Student: What is the target?

Tutor: It is a bacterial hemerythrin-like domain-containing protein, possibly just one domain of it. The site is a helical surface rich in charged side chains.

Student: The target sequence is: MPLITWGPQILVGIEIVDRQHKRLVDLINELHEAMQENRSAEVLGHTFRELVDYTHTHFRTEENLLQKHGYENYAQHRKEHYIFTDQIEIYRDRFEAGALSVTQLLMEYLRGWLVTHITSSDRAYVPTLRAAGIN

The starting antibody Fv, numbered sequentially along each chain, is: VH: QVQLQQSGPELVKPGASVKISCKASGYTFTSYYMSWVKQRPGEGPEWIGRILVSDGITSSTGKFKDKATLTADKSSNTAYIHLSSLTSEDSAVYFCARSSLQMGLGYWGQGTTLTVSS VL: DIQMTQSPASLSASVGEAVTITCRLSENKNGYVAWYQQKQGKSPQLLVYRDDFLAEGVPSRFSGSGSGTQFSLKINSLQPEDFGTYYCQHHEFRRTTFGGGTKLEIK

Structure prediction before any mutation:
């Protein structure tokens, strides 16, 4: 059973955003599955790097959309992104130094943060994007 | 009020080693990276590397991997750079700076002048 | 590694003028450009981070902008205390490089 079940409960209703959220969910589930199967540190490290890299790409897409279309809480939304990316970069450093293993606690943190961010902070910007004709 | 207080100037001979300290106050030392920057007279800054203070994990450019060793002492809130096999090209001002991915180098030490002279 | 090409290398301007300093990255790396001011004999001071965030205490006449590979620092209504050398920096996690600098002289 995947750590995060993709479904309507986490859709925000903006096509490019939902597509990128799906990719993030898939990467988190892939990392979790690799951990559950006791895959090698090399496989876990590669998957974790892909997750970190895609997180930066996704946040940039959102930030560009929100800035371009004048989202009222753009600064606060970008701050949430910064706090999370600082945290996952620390985890990447630890992992690449051999000082971190992928644990259930880390996976729960990633799930909890992503689902909460999507269902609250990302949904809050949807009216602004729809008013600008972004679907 | 974030403060980074560096150790005083150093005059050393070629081939020697030196250790420069950077004592932090006014924030939670273990919550940030400490970066080190070299600046030769008349030149721009050159990033050496950084240390994740909580874990001691370091990252540096290839140019400095054999020259500089970064450490931190959590009990004294002090970061260190150890420079070895010194030559005249190592003569510069060395800065510590608190850093994170998102904010760059927000707070800087006053600098430590290193002079390598025969 | 990312190469940062900063221009102009030097410029002279009068108090009250607007100036723009540019920084071009050799490739698009999701931004993360910072700008620093350094006065002779002093540590650099952060002005702008993450492309366009103004650092605490920095006057609003400073602004950063840019995307892709092209980034700029603008100073509106130049003041006497703005003279010095300005550096851009790409501060992405694994690669941290500075531009060559722009010396700003006030007439």
């Amino acid at each position: 059973m995947p750590l995060i079940t993709w479904g309507p409960q986490i859709l925000v209703g903006i096509e490019i955003v939902d597509r990128q959220h799906k990719r993030l969910v898939d990467l988190i589930n892939e990392l979790h599955e690799a951990m559950q199967e006791n895959r090698s540190a090399e496989v876990l490290g590669h998957t974790f790097r892909e997750l970190v890299d895609y997180t930066h790409t996704h946040f940039r897409t959102e930030e560009n959309l929100l800035q371009k279309h004048g989202y009222e809480n753009y600064a606060q939304h970008r701050k949430e992104h910064y706090i999370f990316t600082d945290q996952i970069e620390i985890y990447r450093d630890r992992f690449e130094a051999g000082a971190l293993s992928v644990t259930q606690l880390l996976m729960e943190y990633l799930r909890g943060w992503l689902v909460t961010h999507i269902t609250s902070s990302d949904r809050a910007y949807v009216p602004t994007l729809r008013a600008a004709g972004i679907n | 009020q974030v403060q980074l207080q560096q150790s005083g100037p150093e005059l050393v001979k070629p081939g020697a080693s030196v250790k420069i300290s950077c004592k932090a106050s006014g924030y939670t030392f273990t919550s940030y990276y400490m970066s080190w920057v070299k600046q030769r007279p008349g030149e721009g800054p050159e990033w050496i590397g950084r240390i994740l203070v909580s874990d001691g994990i370091t990252s540096s450019t290839g140019k400095f991997k054999d020259k500089a060793t970064l450490t931190a002492d959590k009990s004294s809130n002090t970061a260190y750079i150890h420079l070895s096999s010194l030559t005249s090209e190592d003569s510069a001002v060395y800065f510590c700076a608190r850093s994170s991915l998102q904010m760059g180098l927000g707070y800087w030490g006053q600098g430590t002048t290193l002079t390598v002279s025969s | 590694d990312i190469q940062m090409t900063q221009s102009p290398a030097s410029l002279s301007a009068s108090v009250g003028e607007a100036v723009t300093i540019t920084c071009r990255l050799s490739e698009n790396k999701n931004g993360y450009v910072a700008w620093y001011q350094q006065k002779q004999g002093k540590s650099p001071q952060l002005l702008v981070y993450r492309d366009d965030f103004l650092a605490e205490g920095v006057p609003s006449r400073f602004s950063g902008s840019g995307s892709g590979t092209q980034f700029s620092l603008k100073i509106n209504s130049l003041q006497p205390e703005d003279f010095g050398t300005y550096y851009c920096q790409h501060h992405e996690f694994r690669r941290t490089t500075f531009g060559g600098g722009t010396k700003l002289e006030i007439k």

Tutor: All the structures and outcomes we discuss are computed, not measured.

Student: The first round pairs heavy-chain Y33D and L52F. Y33 rests against target I90 and hydrogen-bonds to D93, while L52 grazes I90 and R94. What happens?

Tutor: The modelled interaction gets weaker, and no reliable pose emerges. Aspartate might repel target D93, but either swap could be responsible.

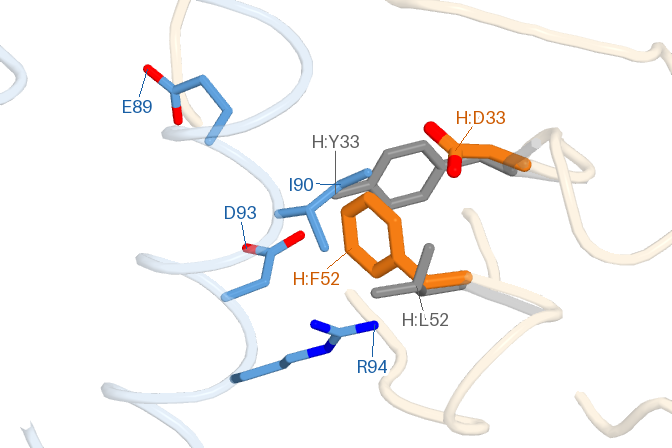
Heavy-chain Y33D and L52F laid onto the earlier pose near target I90, D93 and R94, with old side chains gray, new ones orange and target residues blue. The close-ups each come from a single predicted structure, whose polar contacts are dashed; only those that persist from model to model count as bonds in the text.

Student: What about heavy-chain Y33M alone, replacing that same partner of target I90 and D93?

Tutor: Predicted affinity falls, with the pose uncertain. Methionine is hydrophobic but has neither ring nor hydroxyl, so tyrosine's shape, hydrogen bond or both probably matter.

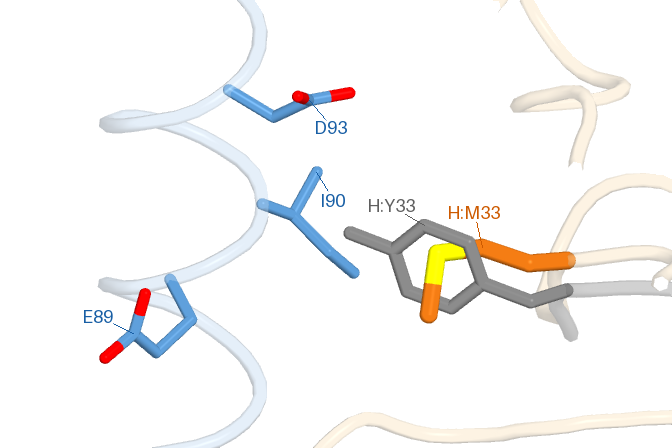
Heavy-chain Y33M near target E89, I90 and D93.

Student: Next are heavy-chain D55H and I57F. D55 forms a salt bridge with target R94, and I57 lies against D93, R94 and A97.

Tutor: Together they weaken the modelled interaction, leaving no dependable placement. Losing the negative charge could hurt, as could adding a bulky ring.

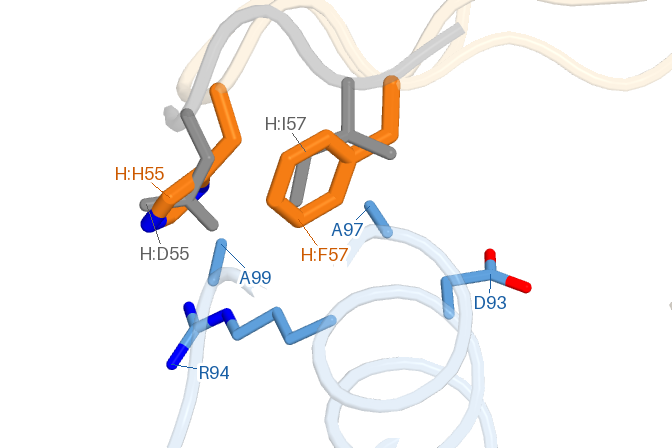
Heavy-chain D55H and I57F near target D93, R94 and A97.

Student: And heavy-chain L101R with light-chain F53Y? The leucine touches target E89, and the phenylalanine touches R78 and Y82.

Tutor: Predicted affinity drops, and the pose is unresolved. Arginine beside glutamate sounds attractive, but may fit less well than leucine. The two swaps' effects can't be separated.

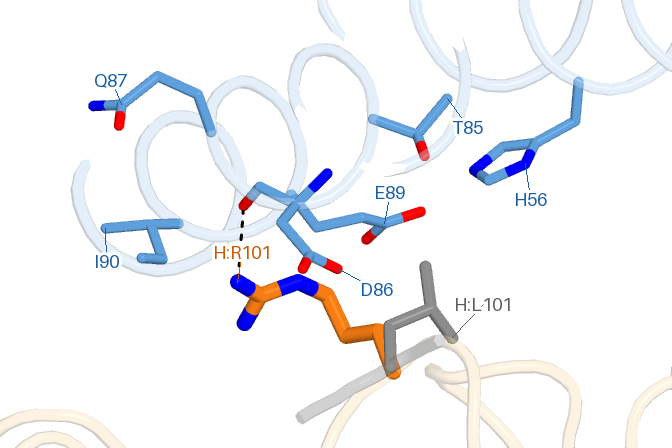
Heavy-chain L101R near target T85, D86 and E89.

Student: Suppose light-chain F53Y, beside target R78 and Y82, comes with light-chain N30G. N30 leans on target R60 and shares a backbone hydrogen bond with it.

Tutor: The modelled interaction is weaker, with no trustworthy pose. F53Y has now appeared in two losing pairs, which casts suspicion on it without isolating it.

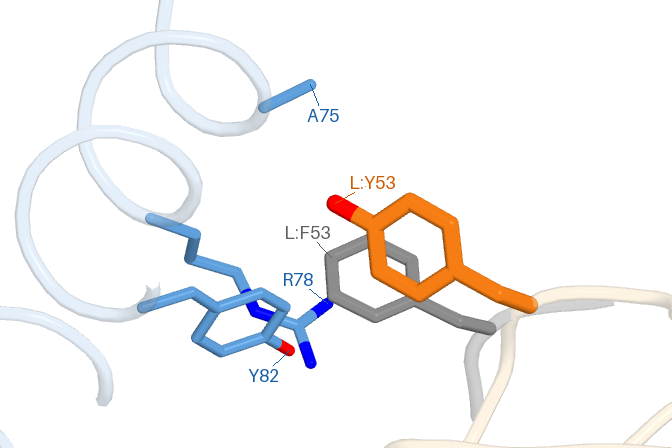
Light-chain F53Y near target A75, R78 and Y82.

Student: Light-chain F93 sits against target E89 and D93. How does F93H fare?

Tutor: Predicted affinity is about unchanged. The histidine makes no consistent target contact, suggesting that phenylalanine contributes little in this setting. The starting Fv remains the working design.

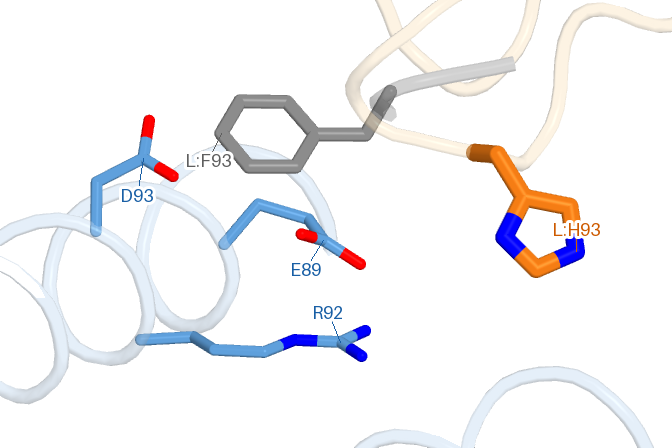
Light-chain F93H near target E89, R92 and D93.

Student: Now heavy-chain I57F and Q102H. I57 covers target D93, R94 and A97, while Q102 only brushes Y82 and D86.

Tutor: The modelled interaction weakens, and the placement is unclear. Both swaps introduce rings, so crowding at either position is possible.

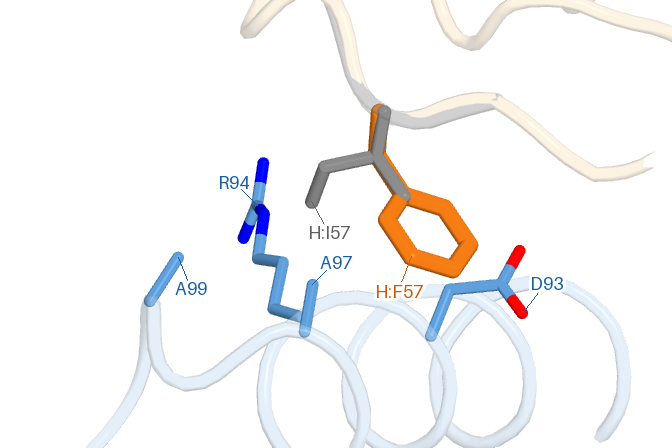
Heavy-chain I57F laid onto the earlier pose near target D93, R94 and A97.

Student: What if heavy-chain D55T alone replaces the salt-bridge partner of target R94?

Tutor: Predicted affinity falls, without a convincing pose. Neither threonine nor the earlier histidine is negatively charged, so I infer that the charge pairing matters.

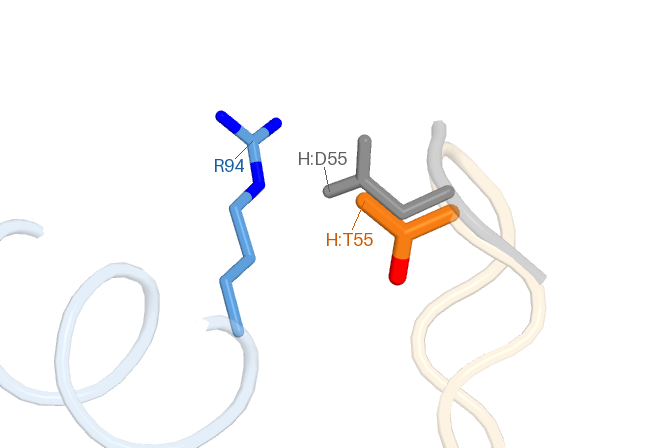
Heavy-chain D55T near target R94.

Student: How about heavy-chain Q102S, where glutamine just skims target Y82 and D86?

Tutor: The modelled interaction gets stronger. Serine nestles against target Y82 and hydrogen-bonds to D86 through both side chain and backbone. Its small size probably lets the loop settle closer. Light-chain F93 also reaches target R92, while light-chain R50 leaves Y82. Q102S enters the working design.

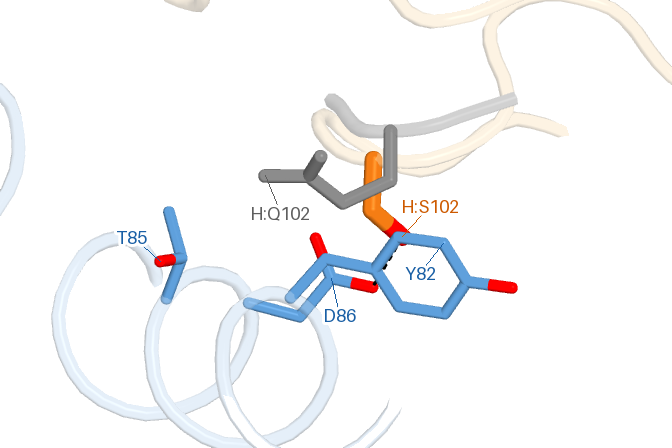
Heavy-chain Q102S near target Y82, T85 and D86.

Student: Then come heavy-chain Y33F and S102T. Y33 contacts target I90 and hydrogen-bonds to D93, and S102 engages Y82 and D86.

Tutor: Predicted affinity falls sharply, and no reliable pose remains. Phenylalanine lacks the hydroxyl for target D93, and threonine's extra methyl may crowd the loop. Either or both could explain it.

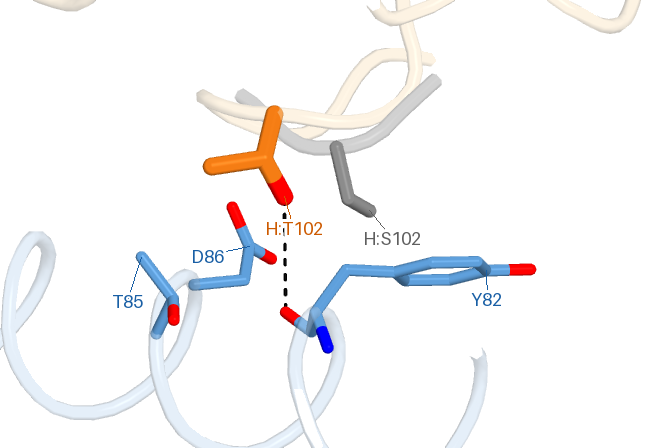
Heavy-chain S102T near target Y82, T85 and D86.

Student: What about heavy-chain Y33A, again beside target I90 and D93, with light-chain R94Y? That arginine pairs with target E96 but lies near the similarly charged R92.

Tutor: The modelled interaction becomes far weaker, with the pose in doubt. The swaps remove a ring, a hydroxyl and a positive charge together, so I can't apportion the loss.

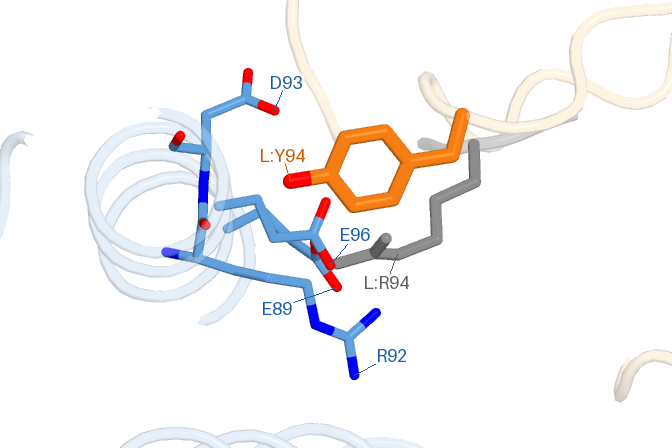
Light-chain R94Y laid onto the earlier pose near target R92, D93 and E96.

Student: Heavy-chain R50 makes a salt bridge with target D93. What does R50K do?

Tutor: Predicted affinity holds roughly steady. Lysine keeps the bridge, suggesting that either positive side chain serves. Light-chain R50 regains target Y82, and light-chain F93 loses R92. The working design keeps its arginine.

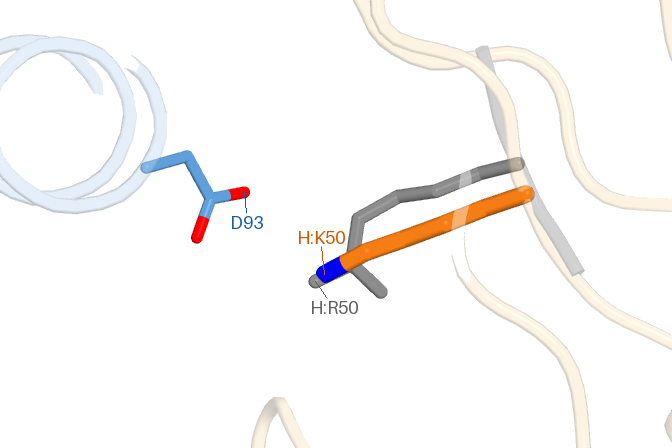
Heavy-chain R50K near target D93.

Student: Next are light-chain N30P and F93H. N30 now only grazes target H56, T57 and R60, while F93 rests on E89 and R92.

Tutor: Predicted affinity rises, and both are carried forward. Histidine lies against target E89, R92 and E96 and hydrogen-bonds to them, plausibly because its ring can both donate and accept. Proline makes no lasting contact but may stiffen the loop. F93H alone changed little before Q102S, so context seems to matter, and neither swap gets sole credit.

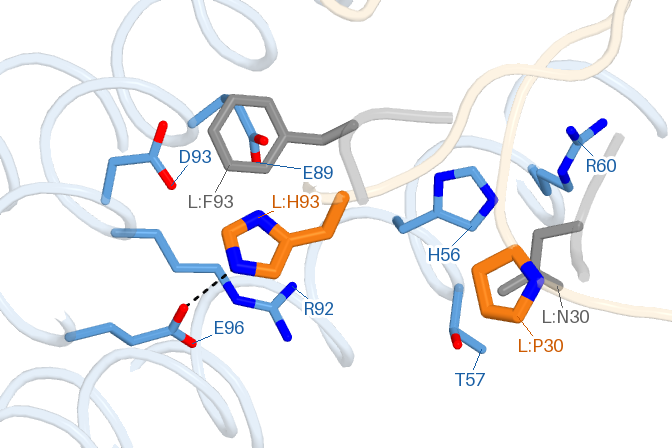
Light-chain N30P and F93H near target H56, R60, E89, R92 and E96.

Student: Light-chain G31 has a backbone hydrogen bond with target H56. And G31D?

Tutor: That weakens the modelled interaction. The backbone bond moves to target R60. Heavy-chain Y33 and R50 lose their contacts with target E89, and heavy-chain L52 loses I90. Adding a side chain may shift the whole Fv.

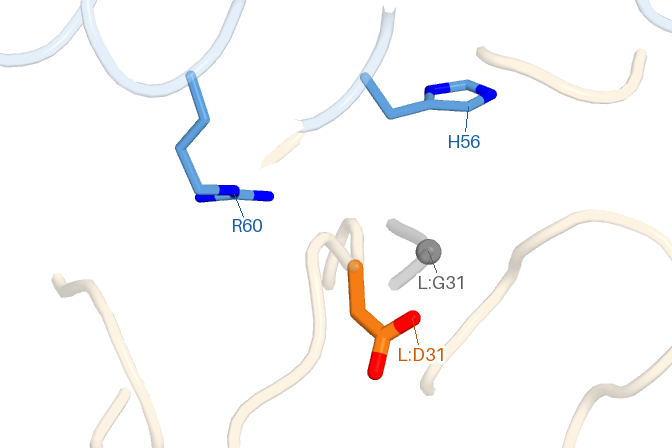
Light-chain G31D near target H56 and R60.

Student: What about light-chain F53I and R94K? F53 touches target R78. R94 forms salt bridges with target D93 and E96, also resting on D93 and hydrogen-bonding to its backbone.

Tutor: The modelled interaction strengthens, and both join the working design. Isoleucine still touches target R78, while lysine keeps only the E96 bridge. These contacts don't explain the gain, and neither swap is tested alone.

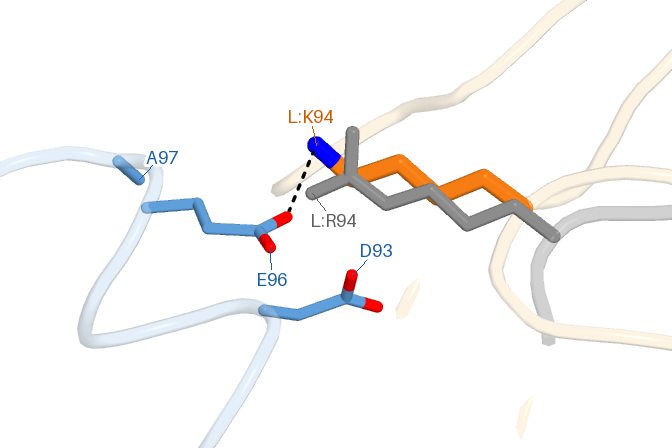
Light-chain R94K near target D93, E96 and A97.

Student: Which design comes out best overall?

Tutor: The one carrying heavy-chain Q102S and light-chain N30P, F53I, F93H and R94K. Its predicted affinity is far above the start's, and its interface is confidently modelled.

Its sequence is: VH: QVQLQQSGPELVKPGASVKISCKASGYTFTSYYMSWVKQRPGEGPEWIGRILVSDGITSSTGKFKDKATLTADKSSNTAYIHLSSLTSEDSAVYFCARSSLSMGLGYWGQGTTLTVSS VL: DIQMTQSPASLSASVGEAVTITCRLSENKPGYVAWYQQKQGKSPQLLVYRDDILAEGVPSRFSGSGSGTQFSLKINSLQPEDFGTYYCQHHEHKRTTFGGGTKLEIK

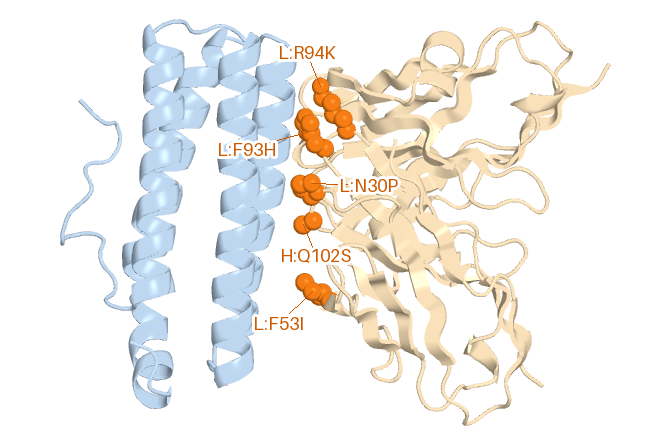
The final complex, with target pale blue, binder pale orange and side chains that differ from the start as orange spheres.

Student: So what does this target want from a binder?

Tutor: The predictions favor close packing surrounded by complementary charges. On the heavy chain, they favor Y33 against target E89, I90 and D93, and a small serine at 102 beside Y82 and D86, supported by S100 and L101. Position 55 suits an acid facing target R94, position 50 a positive charge facing D93, and L52 and I57 supply aliphatic packing.

On the light chain, the best model sets polar H93 among target E89, R92 and E96, positive K94 against E96, and Y32 against H56. Light-chain R50, D51 and D52 pair with target E63, R60 and R78 respectively, though no round tests them.

The predictions argue against replacing heavy-chain Y33, removing the charge of heavy-chain D55, or putting aspartate at light-chain 31. Heavy-chain I57F, L101R and residues larger than serine at 102 also look unpromising, as does light-chain F53Y, but most of that evidence comes from paired swaps.